A cysteine lies among alanines and branched hydrophobic residues on a largely helical face of the target, a bacterial TfoX N-terminal domain-containing protein. The binder is a nanobody directed at this face. All structures and binding effects described here are computed, and none of the nanobodies has been made or assayed.

Target sequence: MAYDEEAAGRVRRCLSAIEGVTEIRMMGGLVFCVNGHMCCGVTGPALMVRVGPDRHAGALAEPSVRPLDIGGGRRPRAFVCVDPAGYADDAALAAWVGRGLAFVGSLAPKKTRQPKKRKPGTGG

Starting nanobody: QLQLVESGGGLVQAGGSMRLSCAASRNVLIFSMGWHRQAPGKQRELVAKIDIYGTDYADSVKGRFTISRDNTKNTVYLQMNSLKVEDTAVYYCAATVFGRRKEYWGQGTQVTVSS

Predicted structure:
């Protein structure tokens, strides 16, 4: 299954300020991983976004959004698909990519972290 | 790379209003954007933040300060109303890259509230 390379290029440019981004071919498309966690991707013409289970139902209620179907009736509850109309302009694309990044940022890092006091300037 | 430039600071009377701007060198929708401040002799503290899901504020500024974003200008604002002398600080714009891995900071802008 092919993926829209122009859309993938747009996502890649959106992520250009983010360190730790890798790309993997899987789920019938191109997946962007951030710090080892699947964040978002492109499958056929659609954008895949890992919004997480708590925000899945809300995202599905938005226009141009469908469940991700990875075959065999499997629909991962952490992911949605966004049809091209839903990410047509760069601001809409960036917002969807940002939802994926927000969820991935809530996950435990892949590397061990030493106990450190949180700096006030790193809130978020 | 992302560069952030604050503007709009200066001297203002207590009870007054001021609007800070943070101009970004690119679209910032993928970041958690925030305003922080550091008063003399104090630790830097988060004042307000905005991301794709909403806004959040320090208790000391709730109801007086409003963070907002204009995506067409790649700019984040902090509207500060009912200013108090204790709001005197250097205000910094920051972009947080998911988790705690990478932060981008502006140079800061001084806000001085006189009685």

Numbering is sequential along each chain and follows no antibody scheme. In the starting design, I30 of CDR1 rests against the cysteine, target C14, and its neighbours I18, A94, V97 and L101. In CDR2, I52 and Y53 flank target R99, while CDR3 reaches from target A17, I18 and E19 across to L101, A102 and G105. Each mutant is made from and compared with the working design, the best one so far.

## Mutant 1

Changing L to T at position 29, F to V at position 31 and F to M at position 98 makes predicted affinity much lower. Binder L29 originally touches target A91 and A94, binder F31 covers target A17, and binder F98 lies on target L101, A102 and G105. The mutant cannot be placed reliably, perhaps because it sheds hydrophobic surface across the interface.

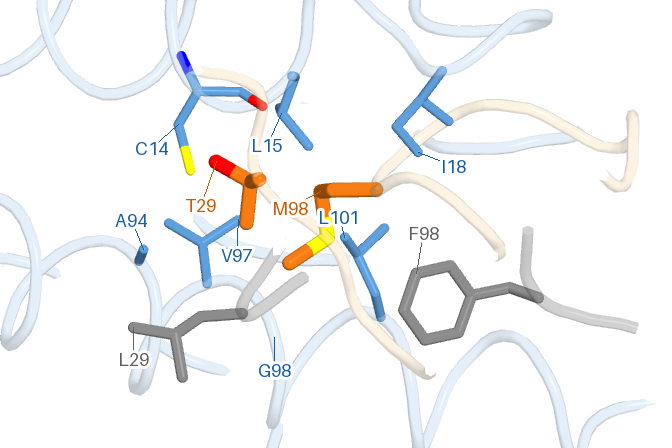
F to M at position 98 and L to T at position 29, overlaid on the earlier pose, with old side chains gray, new ones orange and target residues, including A94 and L101, blue. In every panel, a dashed line is a polar contact in that particular model; the discussion ignores those that don't recur across predictions.

## Mutant 2

The combination of F to I at position 31, T to L at position 96 and R to Y at position 101 is predicted to be strongly deleterious. Binder T96 has no consistent partner, and binder R101 only grazes target E19. No dependable binding mode emerges; losing the ring over target A17 is one possible cause.

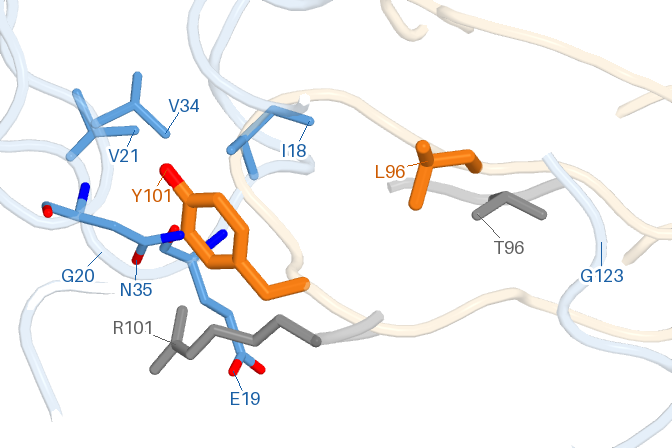
R to Y at position 101 and T to L at position 96, overlaid on the earlier pose near target E19 and N35.

## Mutant 3

With L to Y at position 29 and Y to L at position 53, predicted binding is greatly reduced. The orientation of the nanobody becomes uncertain. Tyrosine may fit poorly against target A91 and A94, while leucine lacks the flat ring that binder Y53 presents to target R55, R99 and A102.

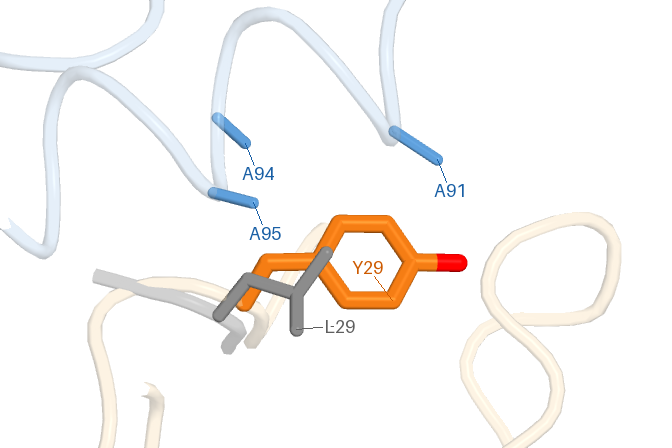
L to Y at position 29, beside target A91, A94 and A95.

## Mutant 4

For Y to F at position 53 with F to Y at position 98, the predicted effect is strongly negative. The changes merely remove a hydroxyl near target R55 and R99 and add one near target L101 and A102, yet the complex is no longer well defined. Either could be responsible.

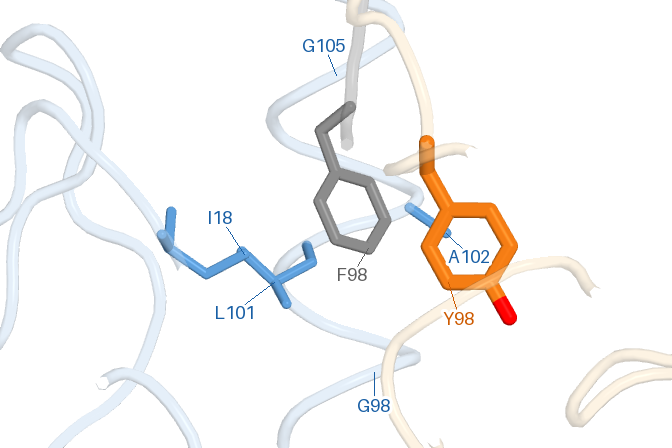
F to Y at position 98, near target L101, A102 and G105.

## Mutant 5

Changing V to M at position 97 and Y to I at position 104 is predicted to destabilize the complex severely. Binder V97 sits against target I18, and binder Y104 hydrogen-bonds to the backbone of target A17. An isoleucine side chain cannot make that bond, although without a reliable structure the cause stays open.

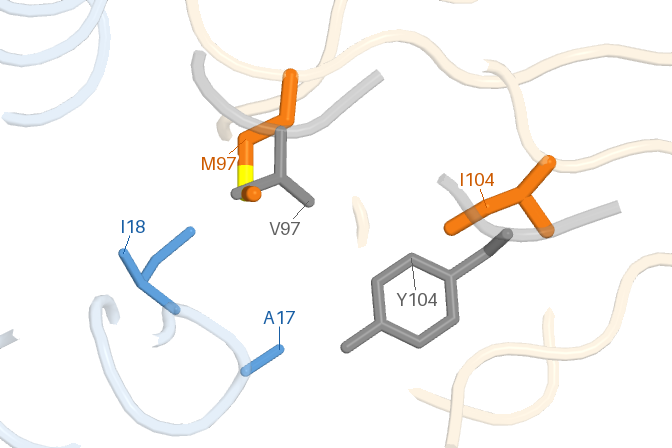
V to M at position 97 and Y to I at position 104, beside target A17 and I18.

## Mutant 6

Predicted affinity is higher with S to L at position 32 and F to Y at position 98. Binder Y98 keeps target L101 and A102 but leaves G105, and position 32 has no regular partner before or after. Binder K102 loses its salt bridge to target E19, and binder Y104 its backbone hydrogen bond, so the contacts do not explain the gain.

Since Y98 is acceptable here, mutant 4 may suffer from losing the Y53 hydroxyl, unless L32 is compensating. Both changes enter the working design.

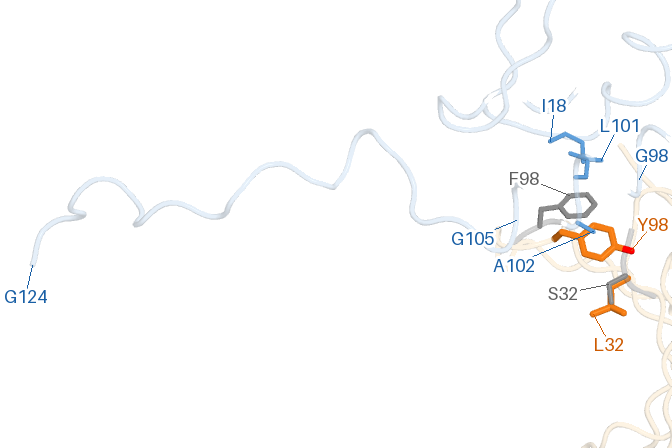
F to Y at position 98 and S to L at position 32, with target L101, A102 and G105.

## Mutant 7

Together, I to Y at position 52 and Y to D at position 53 are predicted to be highly deleterious. The old pair covers target R55, A95, R99 and A102; the new pair finds no clear placement. Aspartate might suit the arginines, but its charge apparently cannot offset the lost ring, the added bulk next door, or both.

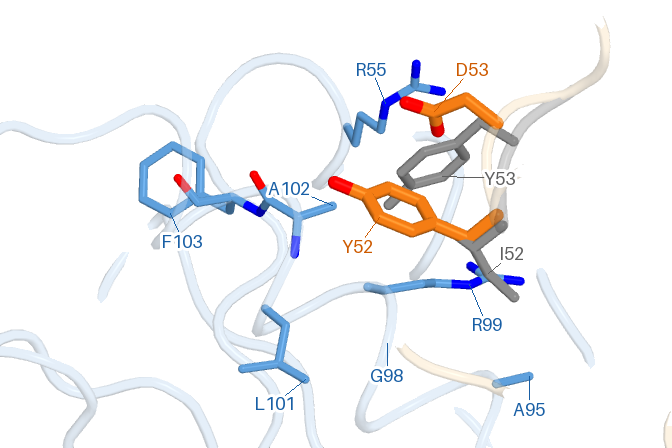
I to Y at position 52 and Y to D at position 53, overlaid on the earlier pose near target R55, A95 and R99.

## Mutant 8

Predicted binding is greatly improved by L to I at position 32 and I to V at position 52. Binder I52 touches target A95 and R99, whereas V52 touches target G98 and R99. Glycine leaves the helix backbone exposed, so a shorter side chain may let the loop settle closer.

Binder I30 also picks up target V97, and binder K102 regains its salt bridge. Binder I32 has no stable contact but could help indirectly, and both changes are carried forward.

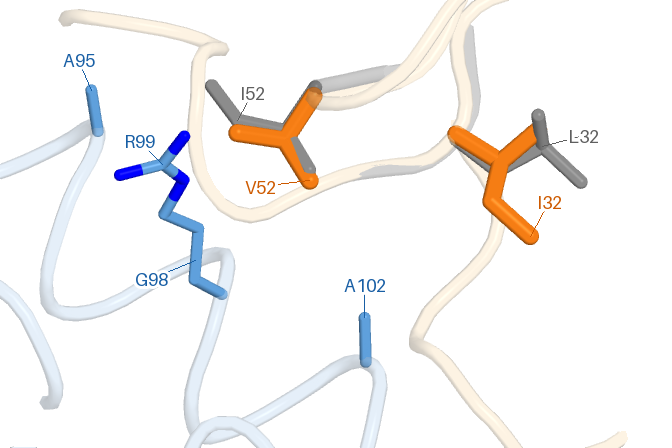
I to V at position 52 and L to I at position 32, with target A95, G98 and R99.

## Mutant 9

The set of V to P at position 28, I to L at position 30 and R to K at position 101 is predicted to be beneficial. Binder L30 keeps target C14, V97 and L101 and exchanges I18 for A94. Binder positions 28 and 101 have no lasting contact before or after.

Binder R26 gains target A17, while the links from binder L29, V97 and K102 to target A91, I18 and E19, respectively, disappear. Leucine may fit the hydrophobic patch better, and proline may stiffen the loop, but their effects cannot be separated. All three changes join the working design.

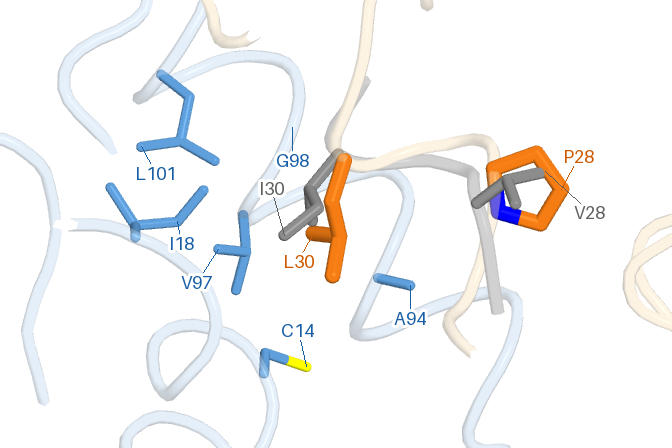
I to L at position 30 and V to P at position 28, with target C14, A94, V97 and L101.

## Mutant 10

Changing L to I at position 29, V to I at position 52 and Y to W at position 98 gives a far lower predicted affinity. Each new side chain keeps its predecessor's partners, and binder W98 adds target G105. However, binder Y53 loses both the packing and the hydrogen bond that it makes with target R99 in the working design. Extra bulk at position 52 may displace it.

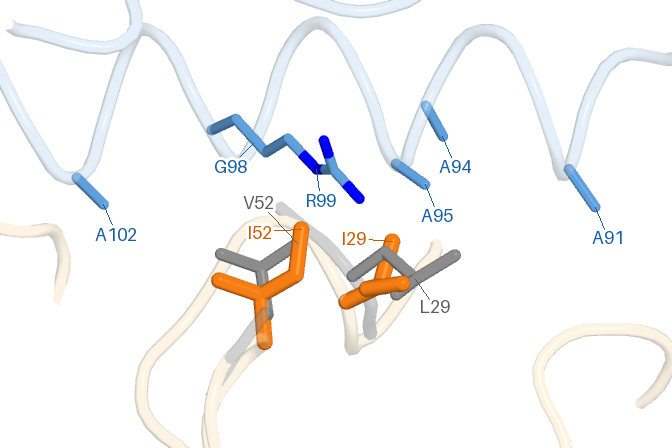
V to I at position 52 and L to I at position 29, along target A94, A95, G98 and R99.

## Mutant 11

The predicted effect of V to E at position 52 and V to W at position 97 is sharply negative. No trustworthy complex results. Binder V52 lies on target A95, G98 and R99, where burying a carboxylate could be costly despite the arginine. Tryptophan adds considerable bulk at a position with no persistent contact.

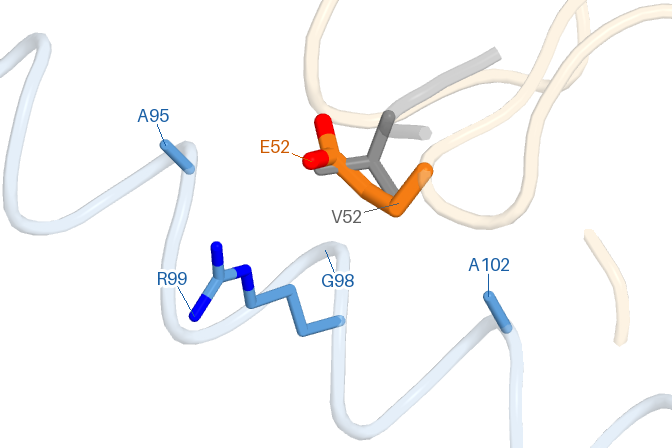
V to E at position 52, near target A95, G98 and R99.

## Mutant 12

Reverting P to V at position 28, L to I at position 30 and V to I at position 52 leaves predicted binding much reduced. Binder I30 trades target A94 for I18, and the starting contacts of binder R26, L29 and F31 with target C14, A91 and A17 return. Binder R26 leaves target A17, however, and binder Y53 loses its hydrogen bond to target R99. The restored contacts appear unable to offset what is given up.

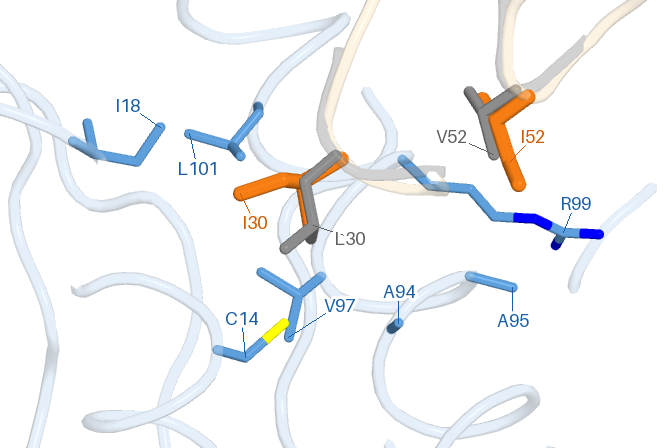
L to I at position 30 and V to I at position 52, with target C14, I18, A94 and R99.

## Mutant 13

Introducing L to K at position 29 and L to Q at position 30 is predicted to destabilize the complex greatly. The leucines cover target A94 and A95 and the patch around C14. Charged or polar groups would shed water there with few partners to replace it, which may explain why this mutant has no settled orientation.

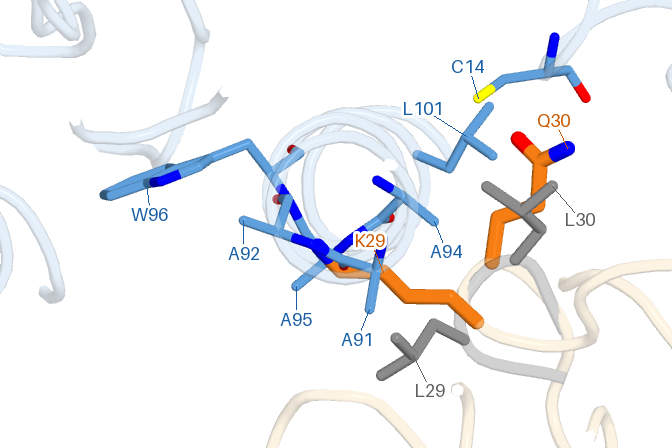
L to Q at position 30 and L to K at position 29, overlaid on the earlier pose near target C14, A94 and A95.

## Mutant 14

With L to I at position 29 and V to L at position 52, predicted affinity is far lower. Binder I29 retains target A94 and A95, while binder L52 keeps target G98 and R99 but loses A95. Binder Y104 recovers its backbone bond to target A17, but binder R26 leaves that alanine and binder Y53 separates from target R99. This again suggests limited room at position 52.

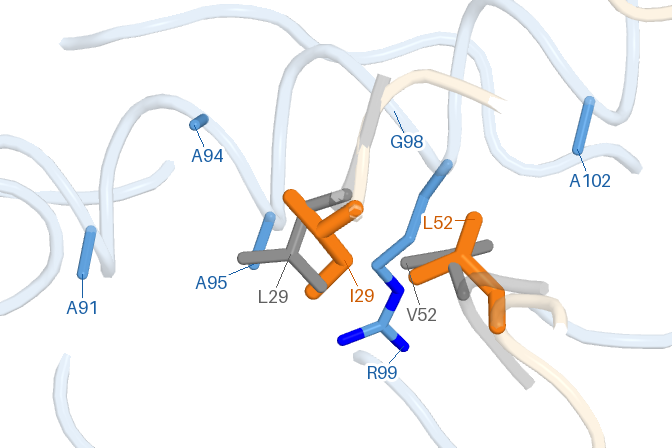
V to L at position 52 and L to I at position 29, beside target A94, A95, G98 and R99.

## Mutant 15

Combining R to E at position 26, N to M at position 27 and G to Q at position 99 is predicted to be very deleterious. Binder M27 keeps target A94 and adds D90, and binder Q99 reaches target V34, whereas the glycine only brushes target G105.

Binder E26 still touches target A17 but lacks the arginine's hydrogen bond to target S16. Binder Y53 also loses its bond to target R99, even with V52 intact. These polar losses may outweigh the new packing.

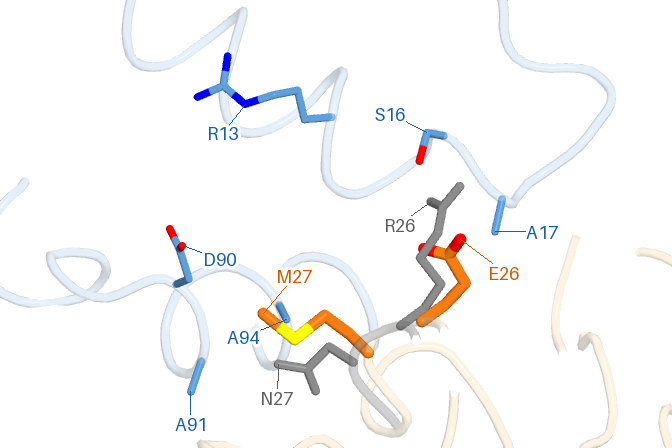
R to E at position 26 and N to M at position 27, near target S16, A17, D90 and A94.

## Mutant 16

Predicted binding is strongly reduced by L to I at position 29, L to I at position 30 and V to L at position 52. Binder positions 29 and 52 keep their partners, but binder I30 leaves target C14, A94 and V97 for I18 and G98, retaining L101. Binder V97 regains target I18, while binder Y53 loses its hydrogen bond to target R99. Both the shifted packing and the missing bond may contribute.

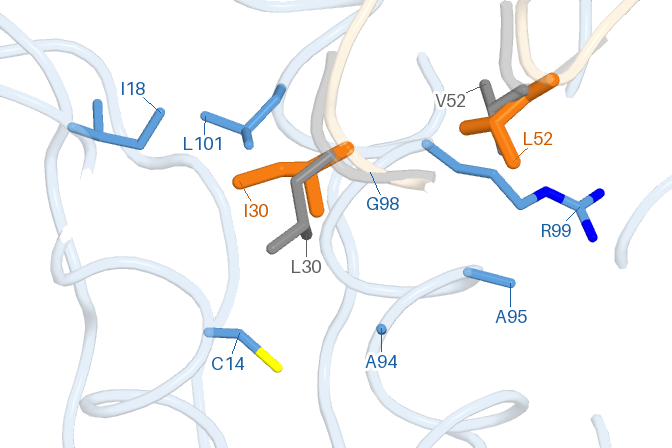
L to I at position 30 and V to L at position 52, with target C14, I18, G98 and R99.

## What the target wants

The best design is mutant 9, whose predicted affinity is far higher than that of the start. It carries V to P at position 28, I to L at position 30, S to I at position 32, I to V at position 52, F to Y at position 98 and R to K at position 101.

Final nanobody: QLQLVESGGGLVQAGGSMRLSCAASRNPLLFIMGWHRQAPGKQRELVAKIDVYGTDYADSVKGRFTISRDNTKNTVYLQMNSLKVEDTAVYYCAATVYGRKKEYWGQGTQVTVSS

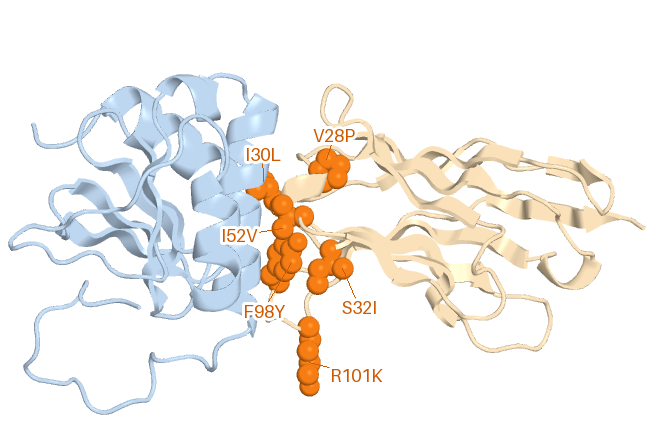
The final complex, with the target pale blue, the binder pale orange and side chains that differ from the start as orange spheres.

In this confidently modelled interface, the predictions favor an aliphatic centre: binder L30 on target C14, A94, V97 and L101, binder L29 on target A94 and A95, and a compact binder V52 over target A95, G98 and R99. Beside it they favor tyrosines, with binder Y53 lying against target R55 and R99 and hydrogen-bonding to the latter, and binder Y98 covering target L101 and A102.

Polar side chains form the rim. Binder R26 hydrogen-bonds to target S16, binder N27 touches target A94, and binder R100 hydrogen-bonds to target N35 and the backbone of E19. Binder P28, I32 and K101 accompany predicted gains without steadily touching the target.

Because every mutant combines changes, preferences at single positions remain inferences. With that limit, the predictions argue against polar or charged residues at binder positions 29 and 30, anything larger than valine at 52, replacement of Y53, and extra packing gained at the expense of the hydrogen bonds to target S16 and R99.